# Nanobody substitutions against a lipid A acyltransferase

The target is lipid A biosynthesis lauroyl acyltransferase from Xanthomonadaceae: MLAPISKVAGAVYWSVSAESRQIILDNLSLCFPELSERARVDMGRASLAQAVLGYLEKGRWWFGDASTQPCVVDGLEHLQQLTSAGRGVLLLGFHFSDMETAVQLLNERIPLCAMYMRRPNPLVDAASRRSRGRRQLTMIERSDVRGVLSALRDGAVMWFAPDQEYRDRNQVPAPFFGMVLNTLSSATRLVKLSGAAVVAFTHHRERDGCRISLSPPLEGFGEDPAADAMRVNRILEEAIRRNPSAYFWINRRLRGHSVAAQA

The starting nanobody, numbered sequentially along its chain: EVQLVESGGGVVQPGGSLRLSCAASGFTIRDFFNYWYRQAAGIERELIASILRKGSTLYVDSVKGRFTISRDNSENTMYLQMNSLRAEDTGLYYCAALGGVPGEPLATLYWGQGTLVTVSS

The predicted pose of the binder on its target:
């Protein structure tokens, strides 16, 4: 286990990166205004330690021998039933620190596709593509809408994470932790045009490995972008509240927002 | 009984071609999702090509444009055409199939035994 190393590296990172520290604390103050400042700092430090652990785990999967880890998959039968029927699945994932491990372990049971965007740093992009070709998901560029729809119509299980800052015009306002955020609405259109089911994919670290939770298909998804966006944000909010230090808080999705009146 | 049997592996020079076959029995290959994986020495098995139920194909970047997955439903057989082979393509190649069978309706991933491909000058 890499946990002791990640705690030390996380503490160093917290000490030397004022930018990351400030991003984390800003996000926590918006999402957990009821906590004391001390509690948010403690949560922020823990979350950075877990983020470092996530980077170390990603490195192990990409470059090392990521041999067996225990993994309990609750609800795998939901995915298996949809796949037996030949129905595509939009697998809603979120940027938690154990994301790479959870995705890779699920992929060993049911092969996944993932949507991706090209990385701007050519050295990182080349290293990622070389390493990902050995242990990776089948990847489809997010901009290849026809390819994405074709795969979903043909029964693919497609991992999709809507919880980061995107420059995408397909967004709708939706509540999130007492704020109103522009939230990607592209899932509604993908589901409507493909007939795919939507399954929530959440996970967390356990002492003995990883636990994955797959929901039953989400009913009624695909008709109303505002309702769908609200459901996505509610699922994420509930997952964050269960394990807030596990979420990747080094993101700018909430930048420039203030707490809005509750709808 | 679900069985997948690979064949067509061998030794080939860089730039050469091979065609791998995967004969299926105990299920209808058209009703399943079909895959090719490869395993180089000291590395875990990696997915390289997929053909979905209605025939959509997907490839990882390292083989895209060089390898073609296909199937012949009348022969109940899946293929991997490998062109422009490189030394890094050396490894054990497995076919796999995902689907449900009578008596086990939940989709399960079934594996073949593997066929060795060696690319060397």
């Amino acid at each position: 286990m890499l946990a002791p190393i990640s705690k030390v590296a996380g503490a160093v990172y917290w000490s030397v990166s004022a930018e990351s520290r400030q991003i984390i604390l800003d996000n926590l103050s918006l999402c957990f205004p009821e906590l004391s400042e001390r509690a948010r700092v403690d949560m922020g430090r823990a979350s950075l330690a877990q983020a470092v652990l996530g980077y170390l785990e990603k490195g192990r999967w990409w470059f090392g021998d990521a041999s067996t880890q225990p993994c309990v998959v609750d609800g795998l039968e939901h995915l298996q039933q949809l796949t037996s029927a030949g129905r595509g699945v939009l697998l809603l994932g979120f940027h938690f620190s154990d994301m790479e491990t959870a995705v890779q372990l699920l992929n060993e049971r049911i092969p996944l596709c993932a949507m991706y965007m090209r990385r701007p740093n050519p050295l990182v992009d080349a290293a990622s593509r070389r390493s990902r070709g050995r242990r990776q998901l089948t990847m489809i560029e997010r901009s290849d809408v026809r390819g994405v729809l074709s795969a979903l119509r043909d029964g693919a299980v497609m991992w999709f994470a809507p919880d980061q800052e995107y420059r995408d015009r397909n967004q709708v306002p939706a509540p999130f932790f007492g704020m109103v955020l522009n939230t990607l609405s592209s899932a509604t259109r993908l589901v409507k045009l493909s007939g795919a089911a939507v399954v929530a994919f959440t996970h967390h670290r356990e002492r003995d490995g990883c636990r994955i939770s797959l929901s039953p298909p989400l009913e009624g998804f695909g008709e109303d972008p505002a309702a769908d966006a609200m459901r996505v944000n509610r699922i994420l909010e509930e997952a964050i509240r269960r394990n807030p230090s596990a979420y990747f808080w080094i993101n700018r999705r909430l930048r420039g927002h203030s707490v809005a009146a509750q709808a | 009984e679900v069985q997948l049997v690979e064949s067509g592996g061998g030794v080939v020079q860089p730039g050469g071609s091979l065609r791998l076959s995967c004969a299926a029995s105990g299920f209808t290959i058209r009703d399943f999702f079909n895959y090719w994986y490869r395993q180089a020495a000291g590395i875990e098995r990696e997915l390289i090509a997929s053909i979905l139920r209605k025939g959509s194909t997907l490839y990882v970047d390292s083989v895209k444009g060089r390898f073609t997955i296909s199937r012949d439903n009348s022969e109940n057989t899946m293929y991997l055409q490998m062109n422009s082979l490189r030394a890094e393509d050396t490894g054990l190649y497995y076919c796999a199939a995902l689907g449900g069978v009578p008596g086990e309706p939940l989709a399960t991933l079934y594996w073949g035994q593997g066929t060795l491909v060696t690319v060397s000058s």

All structures and binding outcomes here come from computation, and none has been measured.

## Step 1: Lys54Arg and Leu106Pro

With the starting nanobody as the reference, what do Lys54Arg in CDR2 and Leu106Pro in CDR3 do?

Result: They are predicted to diminish binding sharply and are dropped. In the reference, Lys54 hydrogen-bonds to the backbone of target Arg153 and rests on target Asp154, while Leu106 lies against the target's helical Glu77, Gln80 and Gln81. The variant cannot be placed reliably, so its contacts are unknown.

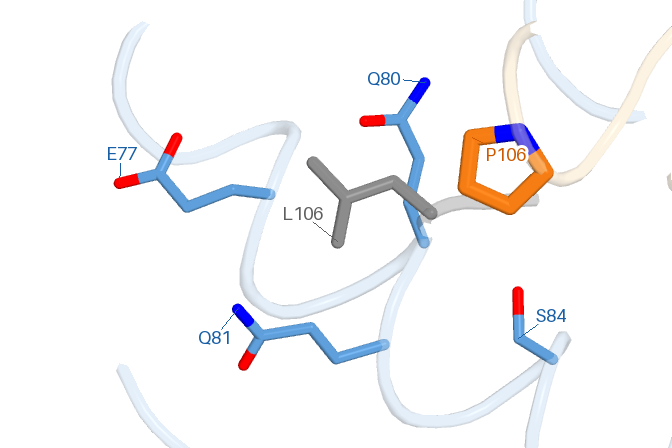
Leu106Pro beside target Glu77, Gln80 and Gln81, with the old side chain gray, the new one orange and target residues blue. Each close-up shows one of several predicted models, with close polar atoms joined by dashes; only those that persist from model to model count as bonds in the text.

## Step 2: Gly100Ser and Leu109Glu

How does CDR3 respond to Gly100Ser with Leu109Glu?

Result: The variant is inferior by the score, and the reference stays. Gly100 only grazes target Ser84, as Leu109 does target Glu108, Arg109 and Pro111. With no dependable structure for the variant, these faint contacts do not explain the loss.

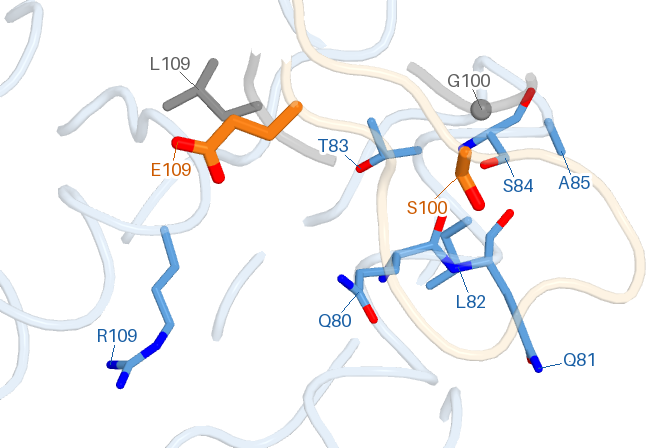
Gly100Ser and Leu109Glu overlaid on the reference pose, near target Ser84 and Arg109.

## Step 3: Arg53Tyr and Leu58Asp

What happens when CDR2 takes Arg53Tyr and Leu58Asp?

Result: Predicted binding is greatly diminished, so neither is kept. Arg53 meets target Gly86 and makes a backbone hydrogen bond to target Asp154, and Leu58 covers target Ile140. The new arrangement is uncertain. A carboxylate against isoleucine could be costly, though the tyrosine may also contribute.

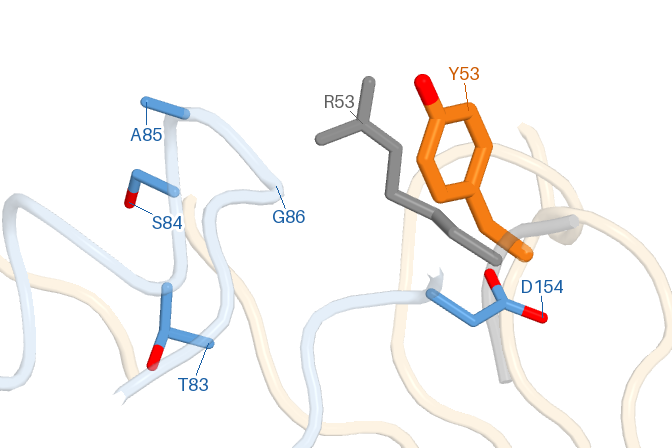
Arg53Tyr overlaid on the reference pose, near target Gly86 and Asp154.

## Step 4: Leu106Pro

What does Leu106Pro in CDR3 do alone?

Result: It is far inferior by the score and is discarded. No trustworthy complex emerges, but proline probably cannot match leucine's reach across target Glu77, Gln80 and Gln81, and its ring may distort the loop. This substitution could account for step 1, leaving the effect of Lys54Arg unknown.

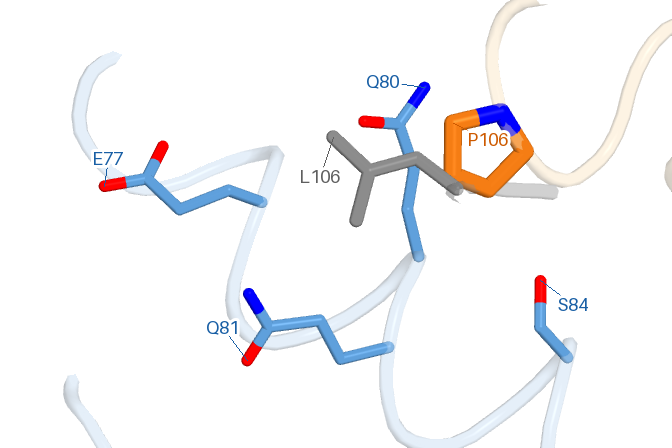
Leu106Pro with target Glu77, Gln80, Gln81 and Ser84.

## Step 5: Leu52Ile and Pro105Gly

How do Leu52Ile in CDR2 and Pro105Gly in CDR3 fare?

Result: The pair is predicted to diminish binding steeply, and the reference holds. Leu52 nestles among target Ala151, Asp154 and Ala156, and the Pro105 backbone hydrogen-bonds to target Ser84. The variant's placement is unresolved. Isoleucine's earlier branch may fit poorly, or glycine may loosen a loop that proline holds in shape.

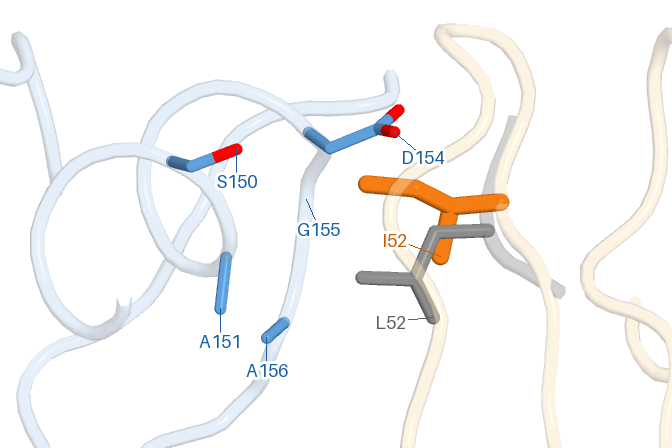
Leu52Ile overlaid on the reference pose, among target Ala151, Asp154 and Ala156.

## Step 6: Gly55Phe and Leu109Arg

What follows from Gly55Phe in CDR2 with Leu109Arg in CDR3?

Result: By the score this variant is far inferior, and it is set aside. The Gly55 backbone hydrogen-bonds to target Asp154, whereas Leu109 only brushes the target near Arg109. Without a reliable complex, one can only infer that phenylalanine strains a turn suited to glycine, or that the added arginine meets like charge.

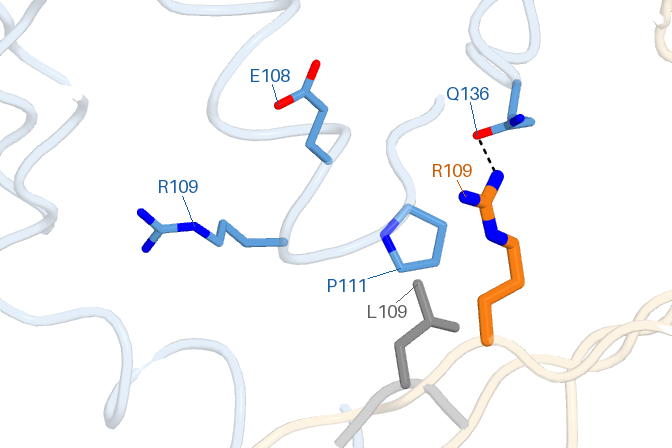
Leu109Arg with target Glu108, Arg109, Pro111 and Gln136.

## Step 7: Tyr35Arg and Lys54Gly

Where do Tyr35Arg in CDR1 and Lys54Gly in CDR2 leave the design?

Result: Modelled binding is much diminished, and both are dropped. Tyr35 leans on target Pro111, a typical pairing of aromatic ring and proline, and Lys54 engages target Arg153 and Asp154. The variant has no credible placement, but losing either the ring or the lysine side chain could matter.

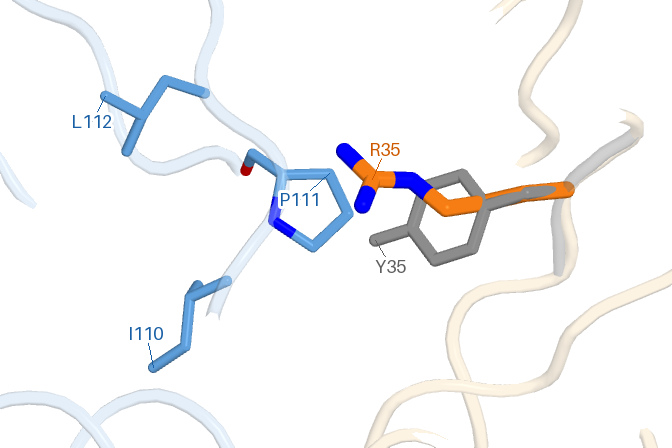
Tyr35Arg overlaid on the reference pose, near target Ile110, Pro111 and Leu112.

## Step 8: Leu52Arg and Leu58Thr

What is the effect of two polar substitutions in CDR2, Leu52Arg and Leu58Thr?

Result: They are far inferior by the score, leaving the reference unchanged. Leu52 sits against target Ala151, Asp154 and Ala156, and Leu58 against target Ile140. The new contacts cannot be assigned, though these largely nonpolar surfaces plausibly suit leucine better than a long charged or short polar side chain.

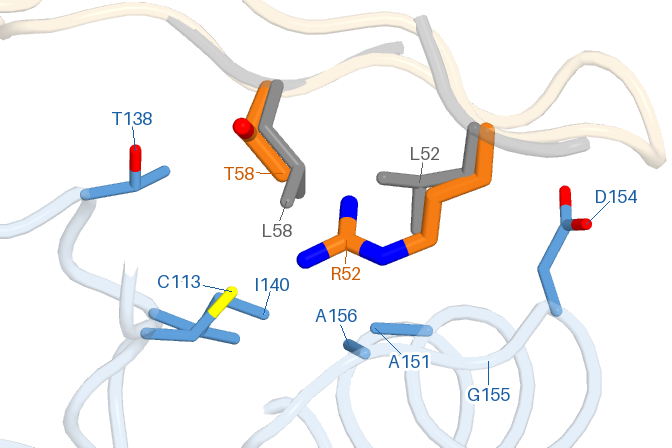
Leu52Arg and Leu58Thr overlaid on the reference pose, near target Ile140, Ala151 and Ala156.

## Step 9: Ser56Glu

How does Ser56Glu in CDR2 compare with the reference?

Result: It is predicted to diminish binding severely and is not kept. Ser56 hydrogen-bonds to target Ser150 and Asp154. Although the variant's geometry is uncertain, glutamate removes the hydroxyl donor and would bring negative charge close to that aspartate, making repulsion a likely cause.

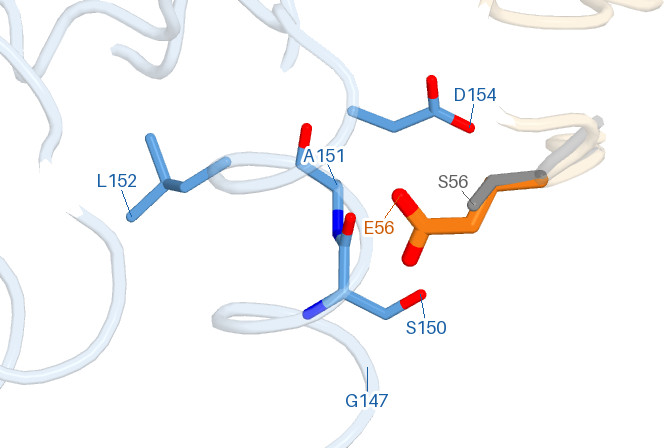
Ser56Glu overlaid on the reference pose, near target Ser150 and Asp154.

## Step 10: Phe33Ser and Ala107Leu

What comes of pairing Phe33Ser in CDR1 with Ala107Leu in CDR3?

Result: The pair is far inferior by the score, so the reference remains. Phe33 touches target Thr83 and Gly155. Ala107 fits against target Gln80, Thr83 and Ser84, with backbone hydrogen bonds to the first and last. No reliable complex is available. Leucine might crowd that helix, but its effect is not isolated.

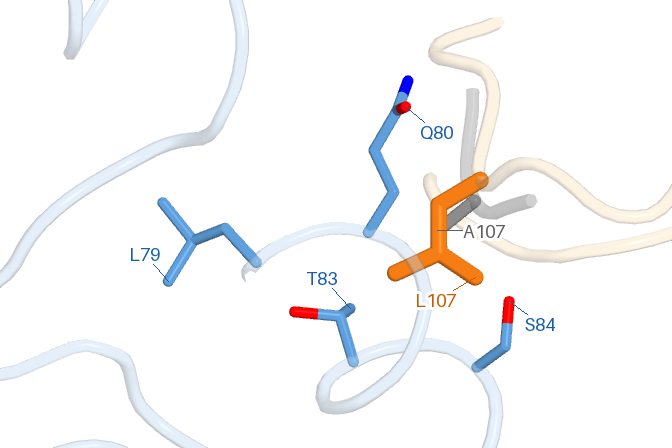
Ala107Leu overlaid on the reference pose, near target Gln80, Thr83 and Ser84.

## Step 11: Phe33Ala and Arg53Thr

How do Phe33Ala in CDR1 and Arg53Thr in CDR2 fare?

Result: They are predicted to boost binding, and the variant becomes the reference. Ala33 gives up phenylalanine's contacts with target Thr83 and Gly155 and makes no steady ones itself. Thr53 loses target Gly86 but keeps the backbone hydrogen bond to target Asp154 and adds another through its hydroxyl. Framework Glu46 leaves target Arg134. The added bond may help, or removing phenylalanine may ease crowding, and this step cannot separate the two.

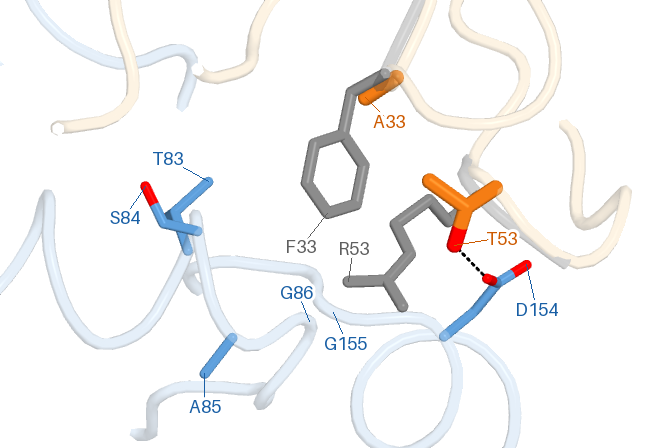
Arg53Thr and Phe33Ala with target Thr83, Gly86, Asp154 and Gly155.

## Step 12: Ala33Met and Ser56Tyr

What do two larger side chains do, with Ala33Met in CDR1 and Ser56Tyr in CDR2?

Result: The variant is superior by the score, and both carry forward. Met33 reaches target Gly155, which alanine does not. Tyr56 trades serine's side-chain hydrogen bonds for packing along target Gly147, Ser150, Ala151 and Asp154, keeping its backbone bond to the aspartate. The small residues of this helix plausibly leave a shelf for an uncharged ring, though neither substitution is tested alone.

Nearby, Leu52 gains contact with target Ala151, Thr53 redirects its hydrogen bonds to the backbone of target Asp154, and Lys54 loses its bond to target Arg153.

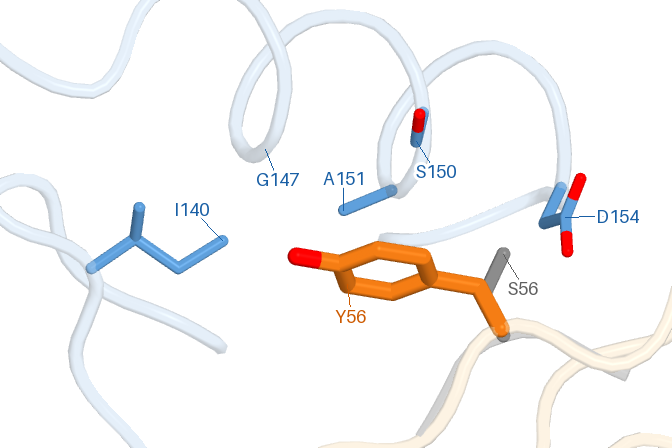
Ser56Tyr with target Gly147, Ser150, Ala151 and Asp154.

## Step 13: Thr53Arg

What happens when Thr53Arg returns arginine to CDR2?

Result: It boosts predicted binding and joins the reference. Arg53 loses threonine's hydroxyl bond but keeps the backbone-to-backbone bond with target Asp154, and lies against both that residue and target Gly86. Framework Ile43 and Glu46 gain contacts with target Arg134 and Arg135 respectively, while Leu106 loses target Glu77. Arginine's longer reach may seat this version of the nanobody better.

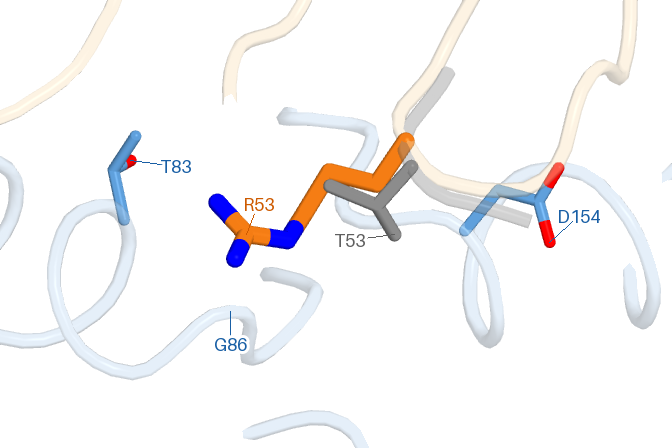
Thr53Arg with target Thr83, Gly86 and Asp154.

## Step 14: Leu98Val

What does shortening a CDR3 side chain with Leu98Val do?

Result: The variant is about level by the score, so the reference keeps leucine. Leu98 touches target Thr83 and Ile110, while Val98 reaches only the threonine. Leu106 regains target Glu77, and framework Val60 loses target Thr138. These shifts may be minor or may cancel out.

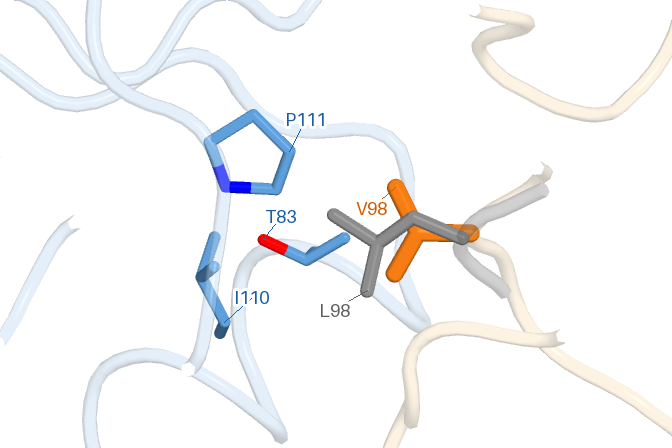
Leu98Val with target Thr83, Ile110 and Pro111.

## What this target wants from a binder

The best design comes from step 13. It differs from the start by Phe33Met and Ser56Tyr and is far superior to it by the score.

Its sequence: EVQLVESGGGVVQPGGSLRLSCAASGFTIRDFMNYWYRQAAGIERELIASILRKGYTLYVDSVKGRFTISRDNSENTMYLQMNSLRAEDTGLYYCAALGGVPGEPLATLYWGQGTLVTVSS

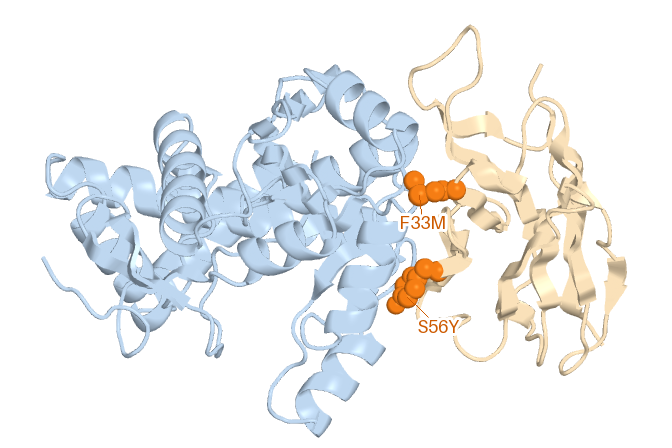
The whole final complex, with the target pale blue, the binder pale orange, and the binder's Met33 and Tyr56 side chains as orange spheres.

The predictions favor a CDR2 that grips target Asp154 through the backbone of binder residues 53 to 56. Around that grip, they favor arginine over threonine at 53, and tyrosine at 56 paired with methionine at 33. The best design also keeps the binder's flexible Gly55, nonpolar Leu52 and Leu58, and aromatic Tyr35, though the evidence for these comes from paired substitutions.

Along the target helix from Gln80 to Ser84, the predictions favor leucine at binder position 106, flanked by Pro105 and a small Ala107 whose backbones form hydrogen bonds. Binder position 98 accepts leucine or valine. Framework Asp61 forms modelled salt bridges with target Arg129 and Arg132, but no step tests them.

The clearest things to avoid in the binder are proline at 106 and glutamate at 56, each predicted to diminish binding greatly on its own. More tentatively, the predictions disfavor polar or charged residues at 52 and 58, and added bulk at 55 and 107.